A phenylalanine on one of the target's helices marked this site, with a tyrosine, an isoleucine, a methionine and a leucine nearby and a glutamate at the end of the chain. The target was a putative phage-related DNA binding protein from Enterobacterales, and the design was a 90-residue minibinder. All the structures and binding effects here were computed, and none was measured.

Target sequence: MAIQYITNSKGEKLSAIVPMDLFKKLIFNSELDELYEYLETERGPSDNVKYPNEVINIFSSKNCTMQAAWRLYRGMTQKQVAEKLGITQATVSEFEKSEKPRKDNLERLAQLYKCDPEQLTLE

Starting binder: SYYTLYEVKLVNDVEDPKDARRTRRFLYRLARRFANEATQDGDIFVPRFRGKLTSKNMKNLMTKIVNYVKRLFGIKGLSSELVSEKLVKD

The binder met the target mainly through two helices. Below, target residues are always identified as the target's, and all others belong to the binder. Each step made one or more swaps in the parent sequence, meaning the best design up to that point.

The Arg22→Phe/Arg33→Met variant was one to drop, predicted to bind far worse than the parent sequence. Both positions lay in the first helix. Arg22 had no stable contact, whereas Arg33 lay against the target's Tyr51 and hydrogen-bonded to it, including backbone to backbone. The variant could not be placed reliably on the target. Losing arginine's polar head at position 33 was a plausible cause, but the swaps were not separated.

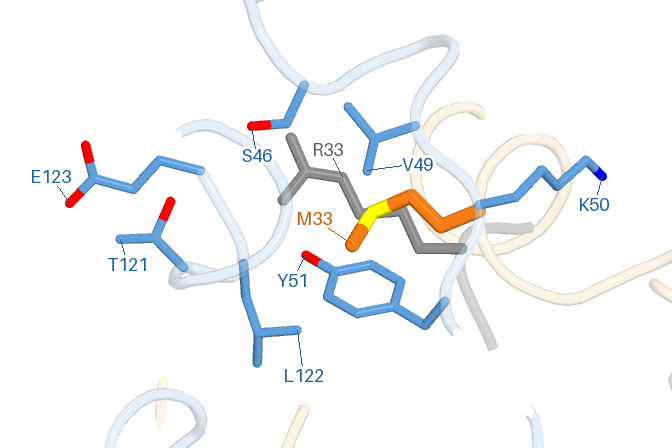
Arg33→Met, with the old side chain in gray, the new one in orange, and target residues including Val49, Lys50 and Tyr51 in blue. The close-ups each come from a single predicted structure, whose polar contacts are dashed; the text counts only contacts that most of the models share.

Incorporating Tyr68→Val/Arg71→Asn in the second helix reduced predicted affinity. Tyr68 had rested on the target's Leu122 and Glu123 and hydrogen-bonded to the latter, while the shorter valine reached only the leucine. Asn71 had nothing to replace arginine's salt bridge to the target's Glu99. Either lost link to an acidic side chain could have mattered.

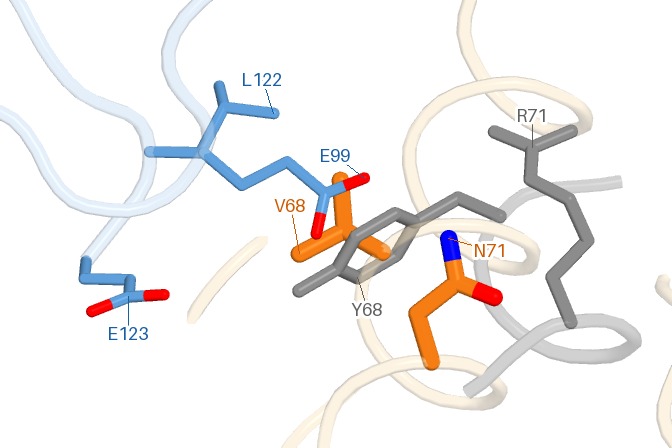
Tyr68→Val/Arg71→Asn beside the target's Glu99, Leu122 and Glu123.

The Leu61→Ile variant's modelled affinity sank below that of the parent sequence. Leucine, in the second helix, had leaned on the target's Phe59. Isoleucine met the target's Ser60 instead, and the binder's Asn57 lost touch with the target's Ser61. Isoleucine is the same size but branches closer to the backbone, so shape was probably the issue.

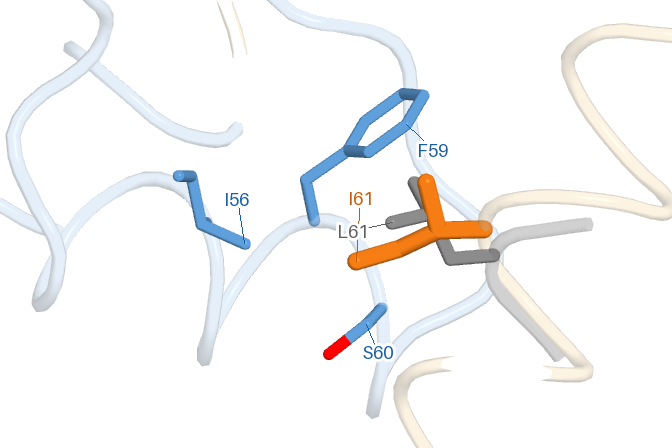
Leu61→Ile with the target's Ile56, Phe59 and Ser60.

The Asn57→His/Tyr68→Ile variant's computed binding underperformed the parent sequence by a wide margin. The binder's Asn57 had sat against the target's Ser60 and Ser61, and Tyr68 against the target's last two residues. No dependable arrangement emerged for the variant. Isoleucine cannot supply tyrosine's hydrogen bond and histidine needs more room than asparagine, so either swap might have contributed.

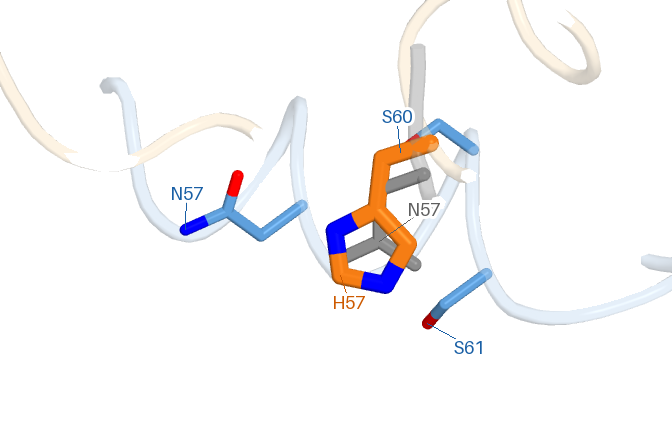
The binder's Asn57→His near the target's Asn57, Ser60 and Ser61.

The Arg33→Glu/Tyr68→Lys variant was predicted to be a much weaker binder than the parent sequence. It replaced residues that had engaged the target's Tyr51, Leu122 and Glu123, and again the modelled complex was too uncertain to read. Reversing the charge at position 33, near the target's acidic tail, may have been costly, as may removing the ring at position 68.

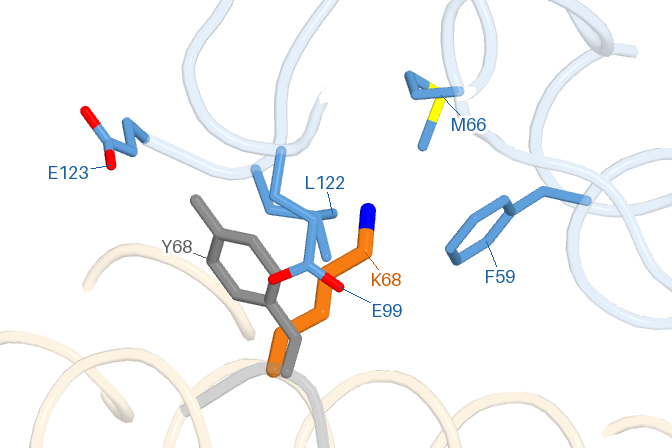
Tyr68→Lys, with the variant overlaid on the earlier design's pose, near the target's Glu99, Leu122 and Glu123.

The Leu72→Lys variant was a keeper, expected to bind the target better. Leucine at this second-helix position had only grazed the target's Glu123, whereas lysine formed a salt bridge with it. A flexible, positively charged side chain presumably suited that acidic residue better than a hydrocarbon did. Some backbone hydrogen bonds around binder positions 32 to 35 also rearranged. Lys72 was carried forward.

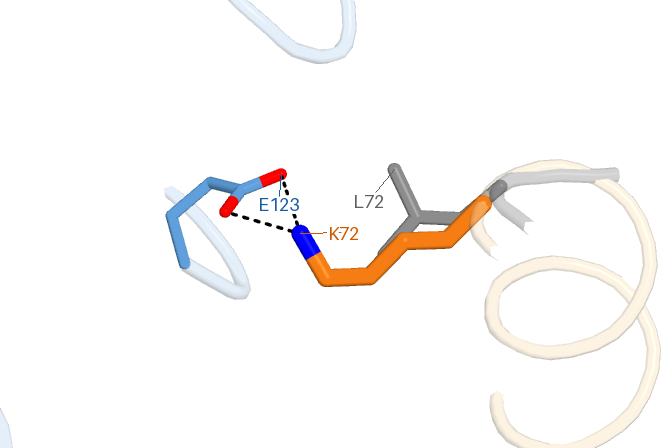
Leu72→Lys and the target's Glu123, with the old binder overlaid on the new pose.

Incorporating Asn12→Leu/Asp19→Leu boosted predicted affinity. Position 12 lay in the first strand and position 19 in the first helix, and neither held a lasting target contact before or after. Backbone hydrogen bonds linking Arg32 and Ala35 to the target's Lys50 returned as other contacts dropped away, so the interface offered no clear explanation. An effect on the binder's own fold was possible. Both swaps joined the parent sequence.

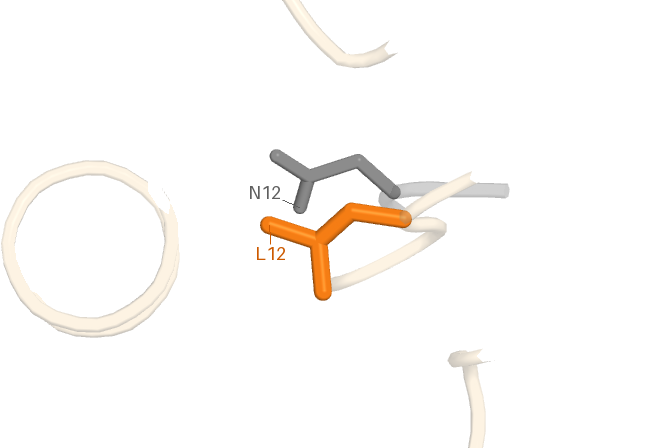
Asn12→Leu, with no target residue near enough to draw.

The Lys64→Met variant's computed affinity stayed about level with the parent sequence. From the second helix, lysine had lain along the target's Phe59 and hydrogen-bonded to the target backbone at Phe59, Lys62 and Cys64. Methionine gave up those bonds but kept the ring contact and touched the target's Asn63. A slender, flexible chain was apparently enough. With no gain from the swap, Lys64 stayed.

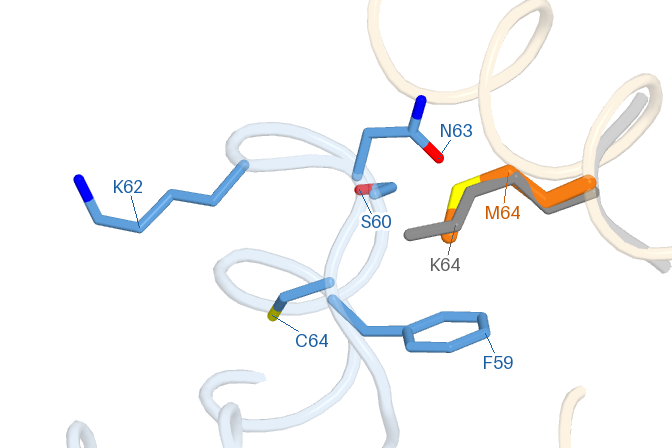
Lys64→Met among the target's Phe59, Lys62, Asn63 and Cys64.

The Phe34→Met variant's predicted binding paralleled that of the parent sequence. Phe34, at the end of the first helix, had nestled among the target's Tyr51, Ile56, Phe59, Met66 and Leu122. Methionine kept the first three, while Arg21 and Arg25 picked up contacts elsewhere. A pliable hydrophobic chain seemed able to stand in for the ring, perhaps with their help. The swap was not kept.

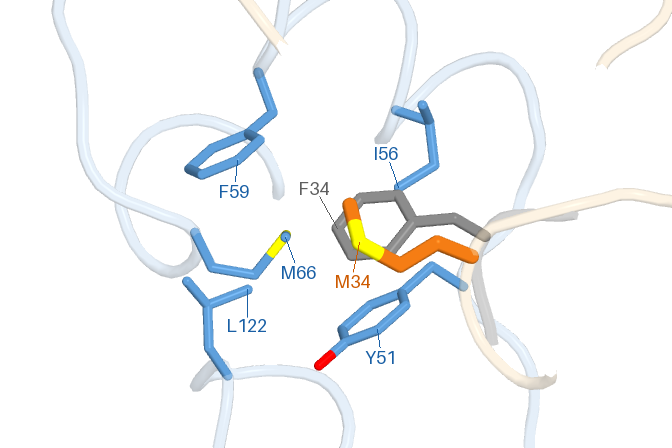
Phe34→Met with the target's Tyr51, Ile56, Phe59, Met66 and Leu122.

The Phe34→Trp variant was modelled as a weaker binder than the parent sequence. Tryptophan retained the target's Tyr51, Met66 and Leu122 and hydrogen-bonded to that leucine's backbone, but it lost the target's Ile56 and Phe59, and the binder shifted. The larger ring probably did not fit where phenylalanine and methionine had, and new polar contacts from Arg33 did not make up for it.

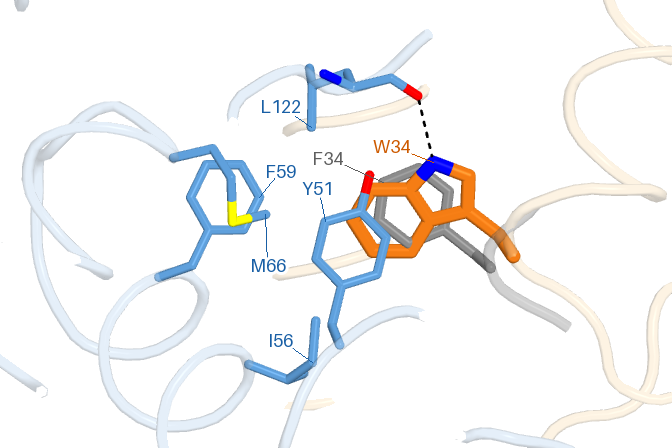
Phe34→Trp, with the old binder overlaid on the new pose, among the target's Tyr51, Ile56, Phe59, Met66 and Leu122.

The Asn60→Gly variant was a drop, with worse predicted binding. Asparagine had hydrogen-bonded to the backbone of the target's Ser60. Glycine hardly reached that serine, and the binder's Asn57 lost contact with it too. Glycine also tends to destabilize helices, so a looser second helix may have added to the cost.

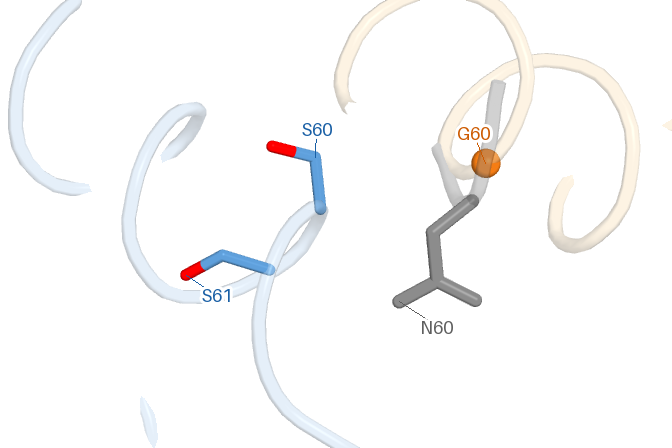
Asn60→Gly opposite the target's Ser60 and Ser61.

Incorporating Lys64→Phe sharply reduced computed affinity. The ring lay against the target's Phe59 and Leu122 and made none of lysine's bonds to the target backbone, while the hydrogen bonds around binder positions 32 to 35 reshuffled. Since methionine had surrendered lysine's bonds without penalty, the ring's bulk and rigidity were the likelier problem.

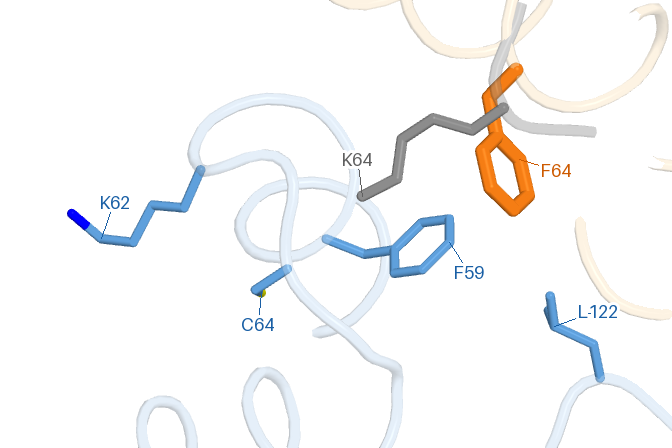
Lys64→Phe with the target's Phe59, Lys62, Cys64 and Leu122.

The Asn57→Val/Tyr68→Lys variant's predicted affinity fell far below that of the parent sequence. Valine only brushed the target's Asn57, Ser60 and Ser61, where asparagine had rested on both serines. Lys68 still touched the target's Leu122 and traded tyrosine's hydrogen bond for a salt bridge to the target's Glu123, while Phe26, Arg32 and Arg33 lost contacts. A matching charge was evidently no guarantee of improvement, though this step could not assign the loss to either swap.

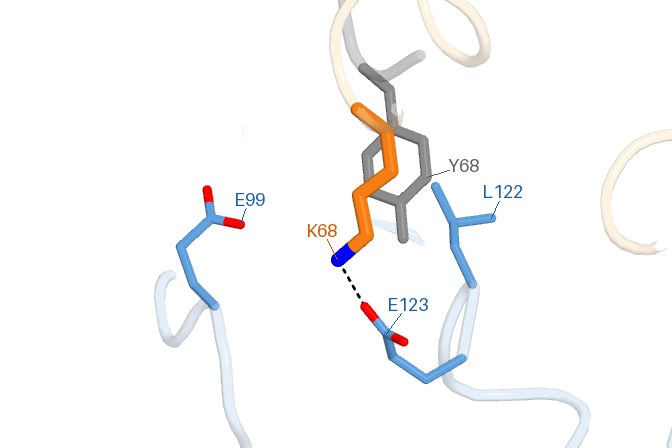
Tyr68→Lys beside the target's Glu99, Leu122 and Glu123.

The Ala31→Leu variant's modelled binding outperformed the parent sequence. Neither residue made a persistent target contact, so the contacts did not explain the gain. Position 31 lay in the first helix just before Arg33 and Phe34, and a larger hydrophobic side chain may have steadied that stretch within the binder. Leu31 was carried forward.

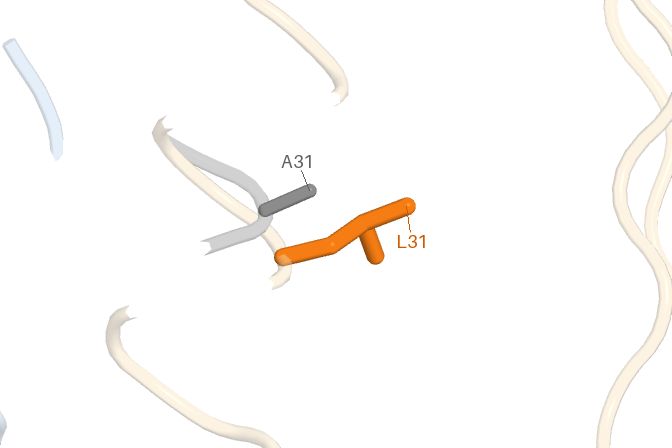
Ala31→Leu, with no target residue within drawing range.

The Arg25→Tyr variant was about the same as the parent sequence in predicted binding. In the parent, this first-helix arginine rested on the target's Tyr36. Tyrosine kept that contact and added the target's Phe28 and Leu39. An aromatic ring suits such neighbours, yet the wider contact brought no clear benefit, and Arg25 stayed.

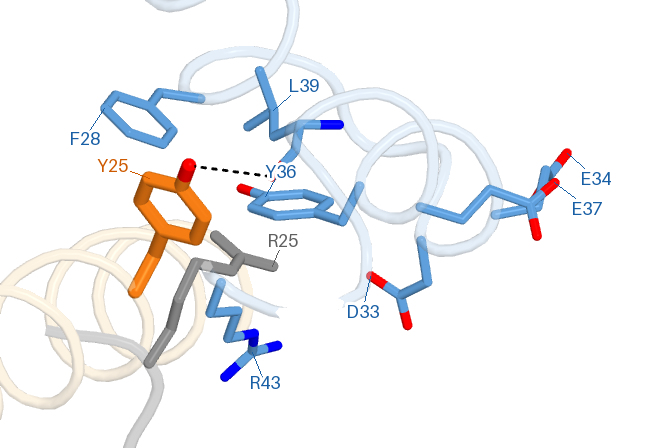
Arg25→Tyr near target residues including Phe28, Tyr36 and Leu39.

The Arg22→Asn variant showed no real gain or loss in computed binding. Arginine had no settled partner and asparagine only skimmed the target's Phe28, as might be expected at the rim of an interface. Arg22 was retained. This tolerance hinted that Arg33→Met had been the costly half of the first step, although phenylalanine at position 22 was never tried alone.

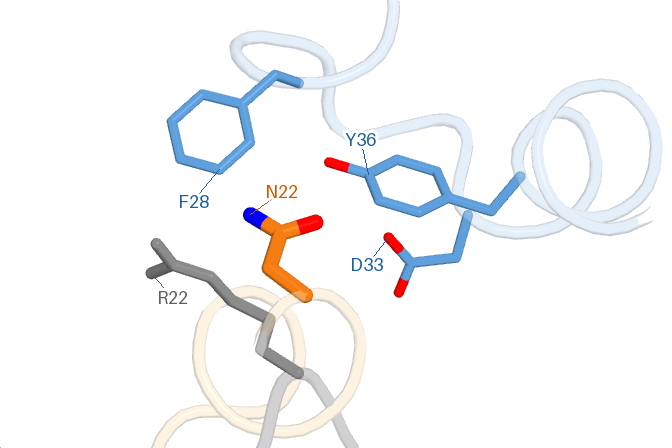
Arg22→Asn with the target's Phe28, Asp33 and Tyr36.

Incorporating Lys64→Tyr lowered predicted affinity. Like phenylalanine, tyrosine contacted the target's Phe59 and Leu122 without lysine's bonds to the backbone. Phe34 also lost its hold on the target's Leu122, suggesting that the rings competed for space. Both aromatic swaps thus pointed to a position better suited to a narrow chain.

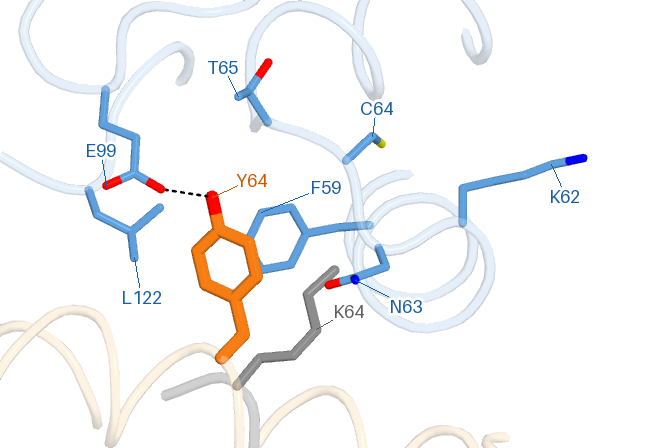
Lys64→Tyr among target residues including Phe59, Lys62, Cys64 and Leu122.

The Arg32→Lys/Asn57→Asp variant's expected affinity remained roughly level with the parent sequence. Lys32 preserved the backbone hydrogen bond with the target's Lys50, and Asp57 sat on the target's Ser60 and Ser61 as asparagine had, although Leu61 slipped off the target's Ser60. One swap conserved charge and the other shape, which probably explained the tolerance. Neither was carried forward.

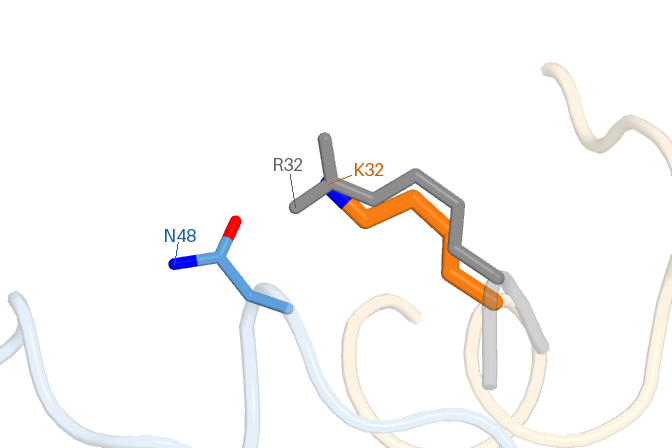
Arg32→Lys next to the target's Asn48.

The best design overall carried Asn12→Leu/Asp19→Leu/Ala31→Leu/Leu72→Lys. It was predicted to bind far better than the starting binder, and its interface was modelled with confidence.

Final binder: SYYTLYEVKLVLDVEDPKLARRTRRFLYRLLRRFANEATQDGDIFVPRFRGKLTSKNMKNLMTKIVNYVKRKFGIKGLSSELVSEKLVKD

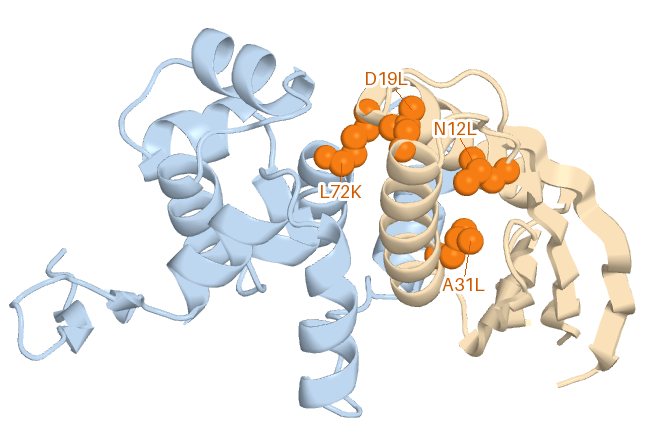
The whole final complex, with the target in pale blue, the binder in pale orange and side chains that differ from the start as orange spheres.

The predictions favored a well-fitted hydrophobic centre. Binder position 34 took phenylalanine or methionine against the target's Tyr51, Ile56 and Phe59. Position 61 preferred leucine and position 64 a slender lysine or methionine, both against the target's Phe59. Around that centre, the models favored Asn60 bonding to the backbone of the target's Ser60 and Lys72 pairing with the target's Glu123, and they accepted asparagine or aspartate at binder position 57. Arg33 on the target's Tyr51, Tyr68 on the target's Leu122 and Glu123, and Arg71 on the target's Glu99 also looked worth keeping, though they were only changed in paired swaps. Away from the target, the predictions favored Leu31 and the Leu12/Leu19 pair.

The things to avoid, by the same predictions, were tryptophan at binder position 34, aromatic rings at 64, isoleucine at 61 and glycine at 60. Near the target's Phe59, the shape of a side chain appeared to count for more than its hydrophobicity alone.